The target is arsenate reductase from Vibrionaceae.

Target sequence: MKILFICRHNSCRSILAEAIAKRFLPDRFEVRSAGSEPLGELHPYISNYIEAMGLFPCDFRSKSWEELTDYHPDIVISVCDQQHGEACPNWLADGIRVNWDINNPLEDSVSQQEFDELCHKASASLKQRIDKLSGYYFENMERDEIIRALENLHDR

Starting minibinder sequence: GPPDRASDAEIRELARAILEEMERHRREIREALASPIEPEARAEHAFLSFEWALGFNLISKGLRSSPRARALARALRERFRGFYLEQLRRYR

A model of the two together, with the target as the first chain:
Amino acid sequence: MKILFICRHNSCRSILAEAIAKRFLPDRFEVRSAGSEPLGELHPYISNYIEAMGLFPCDFRSKSWEELTDYHPDIVISVCDQQHGEACPNWLADGIRVNWDINNPLEDSVSQQEFDELCHKASASLKQRIDKLSGYYFENMERDEIIRALENLHDR
Amino acid sequence: GPPDRASDAEIRELARAILEEMERHRREIREALASPIEPEARAEHAFLSFEWALGFNLISKGLRSSPRARALARALRERFRGFYLEQLRRYR
Repeated sequence: MKILFICRHNSCRSILAEAIAKRFLPDRFEVRSAGSEPLGELHPYISNYIEAMGLFPCDFRSKSWEELTDYHPDIVISVCDQQHGEACPNWLADGIRVNWDINNPLEDSVSQQEFDELCHKASASLKQRIDKLSGYYFENMERDEIIRALENLHDR
Repeated sequence: GPPDRASDAEIRELARAILEEMERHRREIREALASPIEPEARAEHAFLSFEWALGFNLISKGLRSSPRARALARALRERFRGFYLEQLRRYR
């Protein structure tokens, strides 16, 4: 099962989602991230956060979804807003598309401390969804069942 | 790195919080390995969840830059890793 997390810049939330998913999803999942307008580098605040959480920022890269022509994701998850999922190129959007509404840790110009607090909230939300996702075997599910499952992973 | 500004009280509270997480995740590892459903995969998930909880505690307590706090976290992580590897060895 190939998952792609997308966001506009691929410099914060989609990177965080990729990092958490790669760590906690079983090997039957493949995970990547990309952006529609990538910055080409991680924001320093997210790099510092990832390092503090025990991961290696150098394992992640801000990149355009245009670099992923050979990936062919089964599931595309927008972590910013639905407009990115709807704006996906046709060759990228062959899979199931859903939106996870994740808070933006970079919403304003904040300090590293303020970013850490907001990113912690985003991380908890993402990990909760990813932990539930790890229990699914989508191969025997209908498309609508998969969409509903992916939309119902958040804490109620 | 930045100077260590952590107080003894902050280090003790970090230790308390991490030890509480250790006890919880030790139970989860034992339960996973006693289950017929994906025992090793679920035990590994619990191990990785403990490591995540370490990072969470360092950040939420404002101790991410403290050499003392990082050293404590490394020591407790290695202690938990030893527990995890022993549980896997006994499982076989």

Every structure and outcome here reflects a computational prediction of the interface, not a laboratory measurement.

Trial 1 changes binder Ala17 to Glu and Gly55 to Ala. Ala17, in helix 1, has no consistent target contact, while Gly55, in helix 2, grazes target Ala52 and Met53. The result is a large predicted loss of affinity, so the starting design remains the baseline. The variant cannot be placed reliably on the target, leaving the cause unresolved.

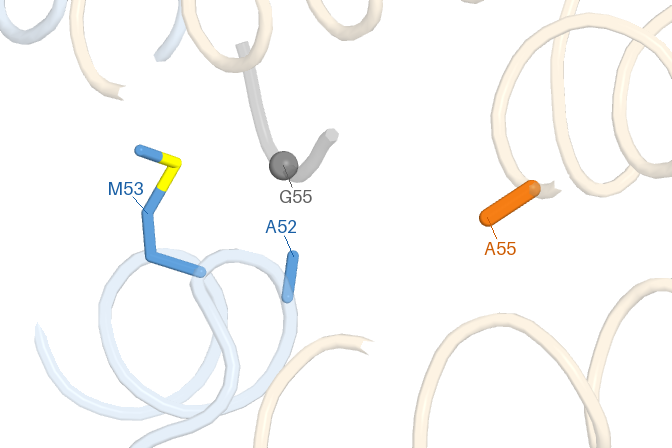
Gly55 to Ala, overlaid on the baseline pose, with the old residue gray, the new one orange, and target Ala52 and Met53 blue. Here and below, any dashes link polar atoms that lie close in one sampled model; only those that persist from model to model count as bonds in the text.

Trial 2 changes Ser49 to Val and Ile59 to Met, both in binder helix 2. Ser49 brushes target Phe24 and Lys127; Ile59 rests against target Tyr49, Ala52, Met53 and Asp116. The pair is expected to reduce affinity and is dropped. Valine adds no contact, and methionine loses target Met53, suggesting that branched isoleucine fits this patch better.

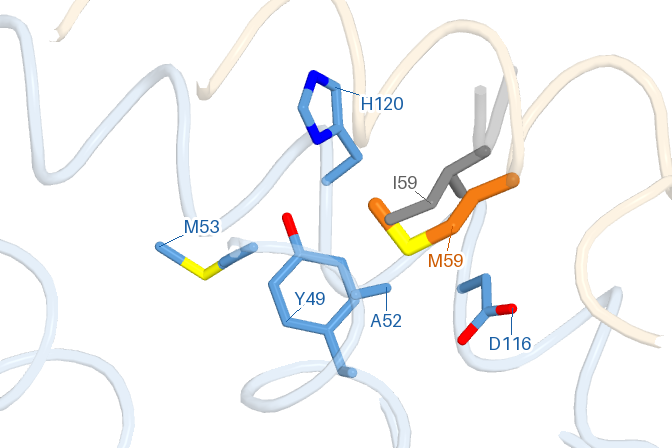
Ile59 to Met, beside target Tyr49, Ala52, Met53 and Asp116.

Trial 3 changes binder His45 to Lys and Glu51 to Asn in helix 2. His45 hydrogen-bonds to target Asp131, and Glu51 forms a salt bridge with target Arg23. A loss is predicted, and the baseline stands. No dependable pose emerges to show which change matters.

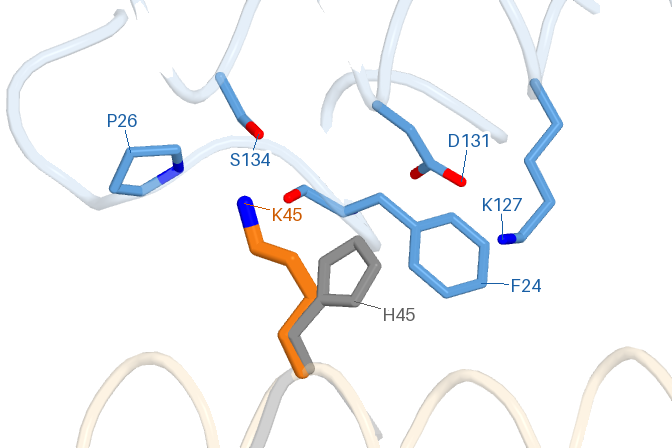
His45 to Lys, overlaid on the baseline pose near target Phe24, Lys127 and Asp131.

Trial 4 changes binder Phe56 to Gly and Arg79 to Glu. Phe56, in helix 2, lies against target His120 and makes a backbone hydrogen bond to it; Arg79, in helix 3, has no lasting target contact. The predicted gain is large, and this variant becomes the baseline. Gly56 only skims target Met53 and His120, but binder His45, Trp52 and Ser60 gain packing against target Asp131, Leu55 and His120, respectively. Binder Arg64 loses its salt bridge to target Asp116. Removing the ring may let helix 2 settle better, though Glu79 could also contribute.

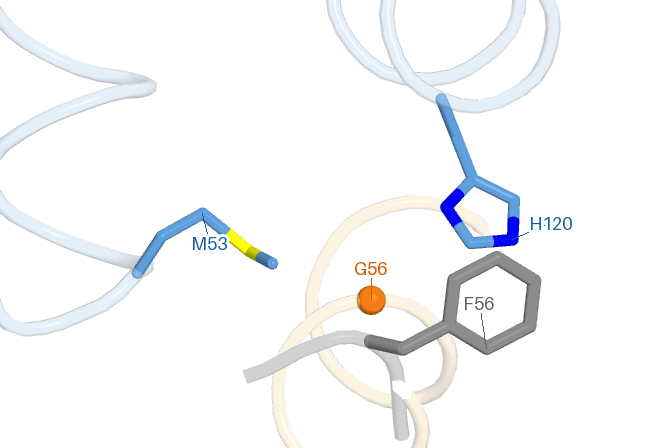
Phe56 to Gly, beside target Met53 and His120.

Trial 5 changes binder Glu51 to Trp and Ser60 to Gln in helix 2. Glu51 now only grazes target Arg23; Ser60 meets target His120 and makes a backbone hydrogen bond to target Gln113. The changes are expected to reduce affinity and are discarded. Trp51 reaches target Gly54, but Gln60 lacks the hydrogen bond and binder Trp52 leaves target Arg23, which may outweigh the new packing.

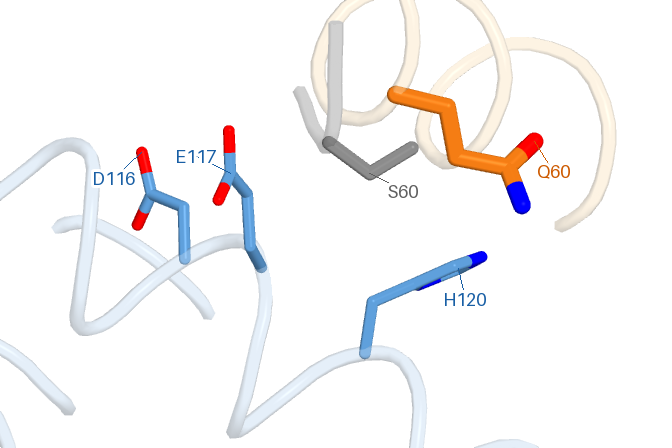
Ser60 to Gln, near target Asp116, Glu117 and His120.

Trial 6 changes binder Ile59 to Phe and Ser60 to Tyr. Ile59 covers target Tyr49, Ala52, Met53 and Asp116, while Ser60 contacts target Gln113 and His120. A predicted loss leaves the baseline in place. Tyr60 adds target Glu117, but Phe59 misses target Met53, as methionine did. Shape may matter more than size at position 59.

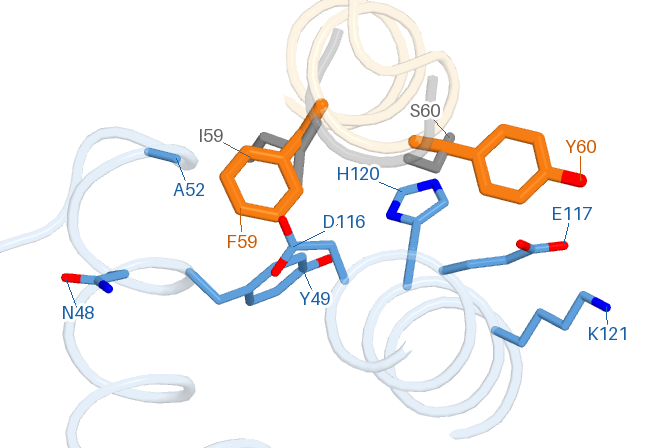
Ile59 to Phe and Ser60 to Tyr, with target Tyr49, Ala52, Asp116, Glu117 and His120.

Trial 7 changes binder Trp52 to Leu and Arg64 to Met. Trp52, in helix 2, nestles among target Ile20, Arg23, Phe24, Met53, Leu55 and Lys127 and hydrogen-bonds to target Ser123. Arg64, in a loop, touches target Ala52. The pair is expected to reduce affinity sharply and is set aside. Met64 keeps its contact, but Leu52 retains only target Phe24, Met53 and Lys127. Leucine probably cannot fill the space the broad indole ring occupies.

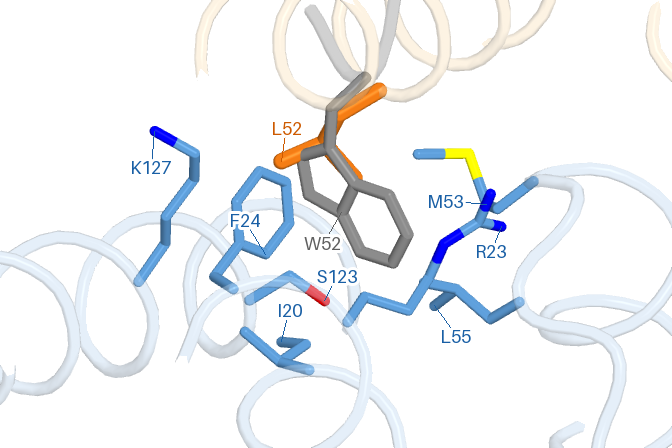
Trp52 to Leu, among target Ile20, Arg23, Phe24, Met53, Ser123 and Lys127.

Trial 8 changes Leu48 to Gly and Ser60 to Glu in binder helix 2. Leu48 lightly contacts target Arg23 and Phe24; Ser60 meets target Gln113 and His120. Predicted affinity is essentially unchanged, so the baseline stays. Glu60 hydrogen-bonds to target His120, and binder Glu44 and Arg64 gain salt bridges. Lost contacts, including that of binder Trp52 with target Arg23, may offset these additions.

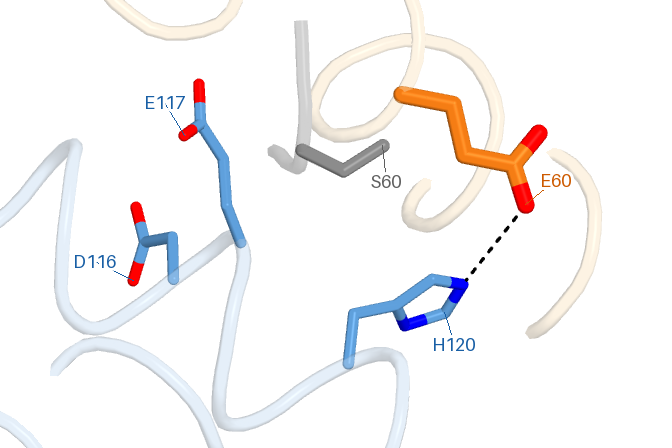
Ser60 to Glu, near target Asp116, Glu117 and His120.

Trial 9 changes binder His45 to Lys and Arg64 to Gly. His45 lies against target Phe24 and Asp131, hydrogen-bonding to the latter; Arg64 touches target Ala52. The pair is expected to enhance affinity and is carried forward. Neither new residue makes firm contact, but the pose shifts. Binder Trp52 trades packing with target Arg23 and Leu55 for His120 and Ser123, and binder Leu58 reaches target Ala52. The benefit may come from this repositioning.

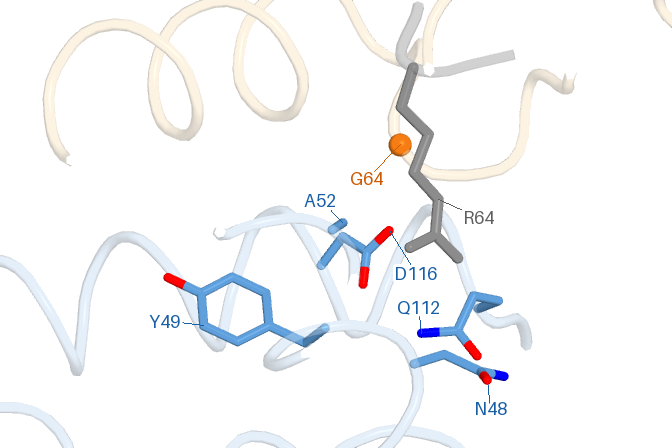
Arg64 to Gly, near target Asn48, Ala52, Gln112 and Asp116.

Trial 10 changes binder Trp52 to Ile and Gly56 to His. Trp52 sits among target Ile20, Phe24, Met53, His120, Ser123 and Lys127; Gly56 skims target Met53 and His120. The predicted loss is large, and the baseline holds. There is no trustworthy pose to inspect, but shrinking position 52 and enlarging position 56 could each spoil the fit.

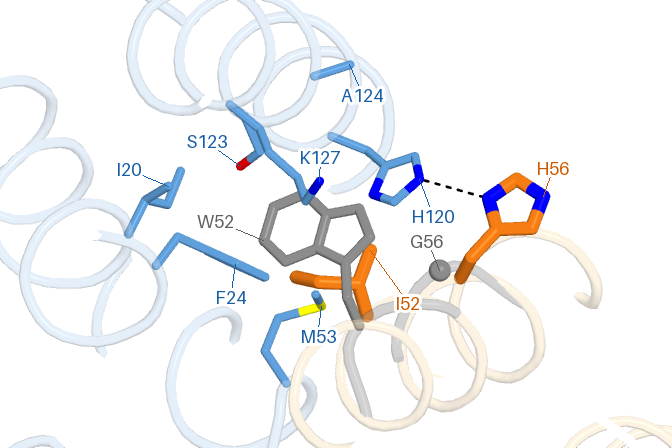
Trp52 to Ile and Gly56 to His, with target Ile20, Phe24, Met53, His120 and Lys127.

Trial 11 changes binder Leu48 to Gln and Gly56 to Tyr. Leu48 now leans on target Arg23 and Phe24, and Gly56 lies near target Met53 and His120. The variant is rejected with a large predicted loss. Gln48 keeps its neighbors and hydrogen-bonds to target Arg23, which loses its bridge to binder Glu51. Tyr56 meets target His120, which loses binder Trp52. The new contacts appear to displace more useful ones.

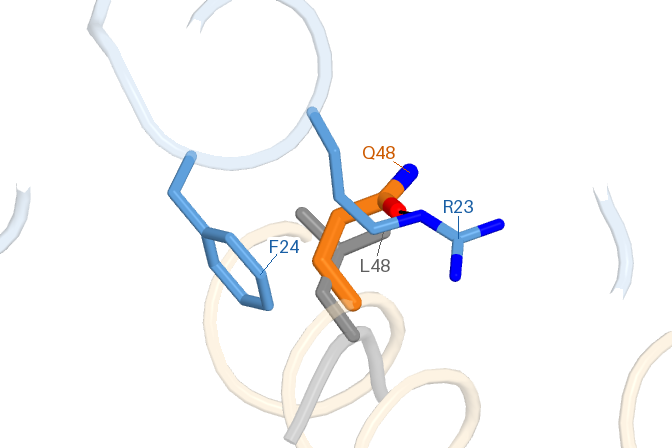
Leu48 to Gln, beside target Arg23 and Phe24.

Trial 12 changes binder Trp52 to Val and Arg70 to Met. Trp52 occupies its site around target Phe24 and Met53. Arg70, in helix 3, hydrogen-bonds to the backbone of target Asn48, forms a salt bridge with target Glu51 and touches target Ala52. A large loss is predicted, and neither change is kept. Val52 reaches only target Phe24, while Met70 offers packing without the polar bonds. Both deficits plausibly contribute.

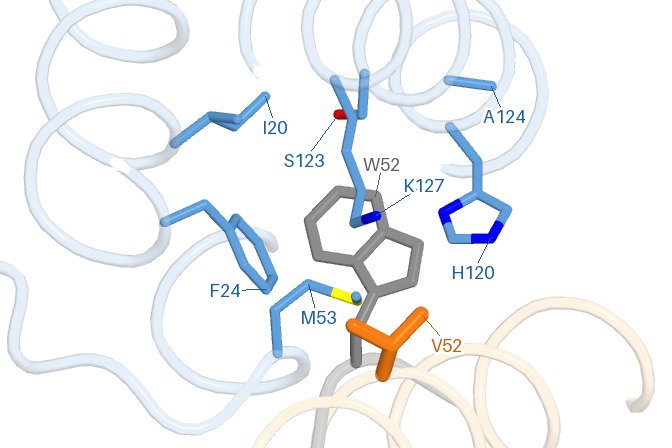
Trp52 to Val, among target Ile20, Phe24, Met53, His120 and Lys127.

Trial 13 changes binder Leu48 to Glu and Gly56 to Phe. Leu48 contacts target Arg23 and Phe24; Gly56 grazes target Met53 and His120. This is expected to reduce affinity greatly, so the baseline remains. Glu48 replaces binder Glu51 as the partner of target Arg23. Phe56 meets target His120 and Ala124, while binder Trp52 again loses His120. The repetition suggests that a ring at position 56 interferes with the tryptophan's seating.

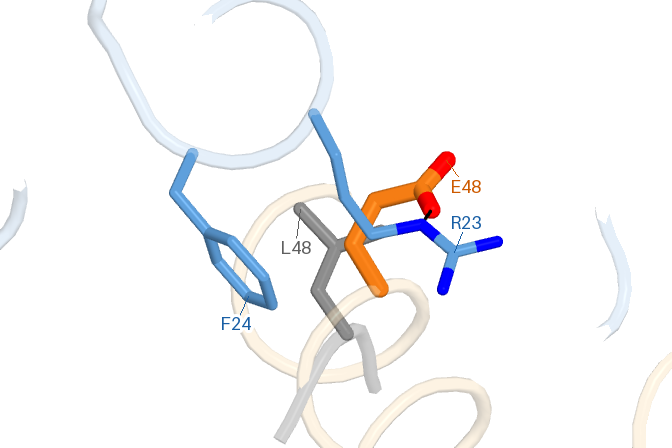
Leu48 to Glu, beside target Arg23 and Phe24.

Trial 14 changes binder Gly55 to Met and Ser65 to Val. Gly55 brushes target Ala52 and Met53, and the loop residue Ser65 brushes target Gln112 and Asp116. A large predicted loss rules the pair out. Met55 presses against both neighbors, and Val65 has no stable contact. Binder Leu58 loses target Ala52 and binder Arg70 loses its salt bridge, perhaps because methionine crowds the interface.

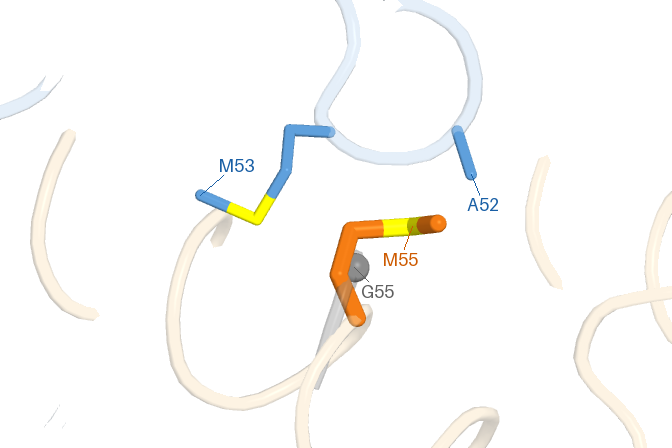
Gly55 to Met, beside target Ala52 and Met53.

Trial 15 changes binder Leu48 to Phe and Gly55 to Ala. Leu48 rests on target Arg23 and Phe24; Gly55 skims target Ala52 and Met53. Predicted affinity stays about level, and the baseline is retained. Phe48 keeps the same partners and Ala55 meets target Met53, while other contacts come and go. Alanine thus seems tolerable here, so it need not explain the first trial's result.

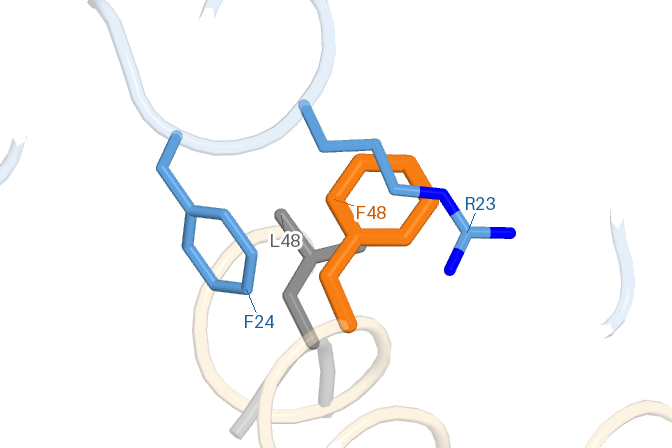
Leu48 to Phe, beside target Arg23 and Phe24.

Trial 16 changes binder Glu51 to Arg and Arg70 to Lys. Binder Glu51 pairs with target Arg23, while Arg70 engages target Asn48, Glu51 and Ala52. The changes bring a predicted loss and are dropped. Arg51 hydrogen-bonds to the backbone of target Gly54 instead, and Lys70 has no persistent contact. Losing both salt bridges is a likely cause; positive charge alone apparently cannot replace arginine's reach and hydrogen bonding.

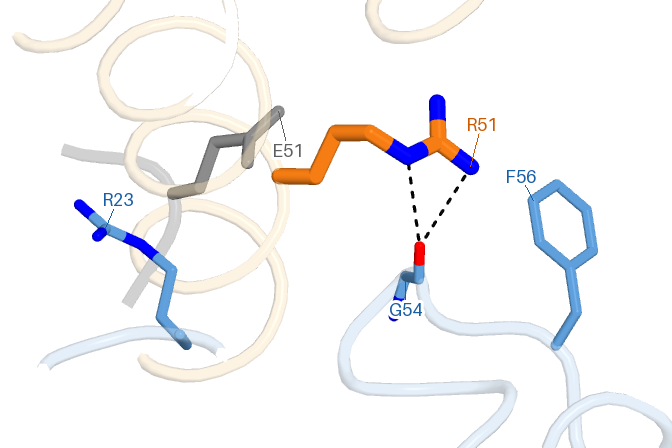
Binder Glu51 to Arg, near target Arg23, Gly54 and Phe56.

Trial 17 changes Ser49 to Asp and Leu54 to Ile in binder helix 2. Neither old residue consistently touches the target in this baseline. The pair is expected to enhance affinity and is adopted. Asp49 forms a salt bridge with target Lys127, while Ile54 remains without a steady partner. Binder Lys45 now pairs with target Asp131, despite lying near the like charge of Lys127. Binder Trp52 regains target Arg23 but loses His120 and Ser123. Better charge pairing probably helps, although the two changes are not tested separately.

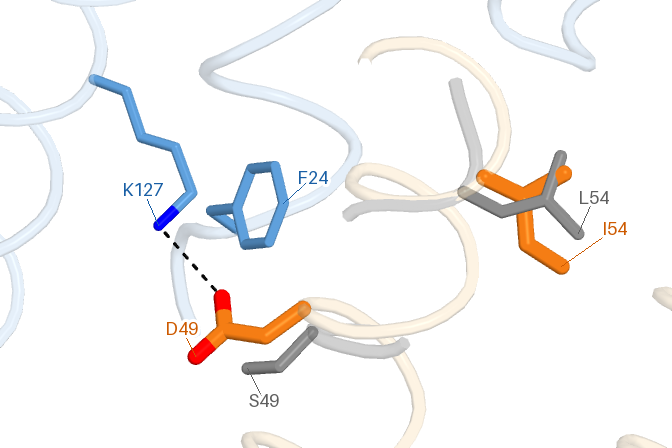
Ser49 to Asp and Leu54 to Ile, with target Phe24 and Lys127.

This variant is the best overall, with a confidently modelled interface and a large predicted gain over the start. It carries His45 to Lys, Ser49 to Asp, Leu54 to Ile, Phe56 to Gly, Arg64 to Gly and Arg79 to Glu.

Final sequence: GPPDRASDAEIRELARAILEEMERHRREIREALASPIEPEARAEKAFLDFEWAIGGNLISKGLGSSPRARALARALREEFRGFYLEQLRRYR

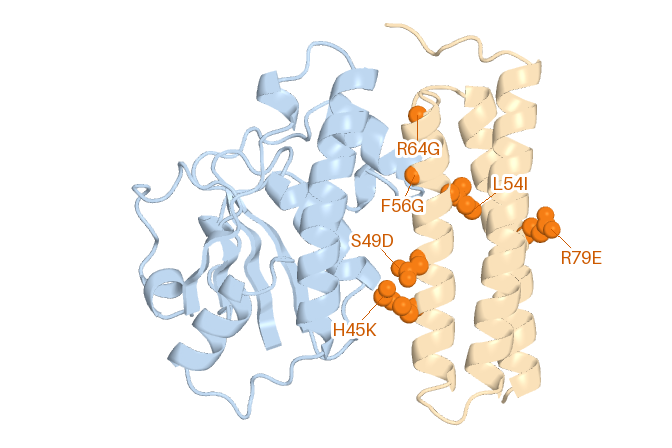
The final complex, with the target pale blue, the binder pale orange and side chains that differ from the start as orange spheres.

Because the changes come in pairs, preferences at single positions are inferences. The predictions favor a hydrophobic center on binder helix 2: Trp52 against target Ile20, Arg23, Phe24, Met53 and Lys127, branched Ile59 against target Tyr49, Asp116 and His120, and glycine at position 56 between them. Binder Leu48 covers target Arg23 and Phe24 but seems more replaceable.

Around this center, they favor complementary charges, with binder Lys45, Asp49, Glu51 and Arg70 facing target Asp131, Lys127, Arg23 and Glu51, respectively. From helix 3, Arg70 and Arg77 also hydrogen-bond to the target backbone at Asn48 and Ala52. In the binder, the predictions disfavor smaller aliphatic residues at 52, rings at 56, a long side chain at 55, methionine or phenylalanine at 59, and replacements that give up the salt bridges at 51 and 70.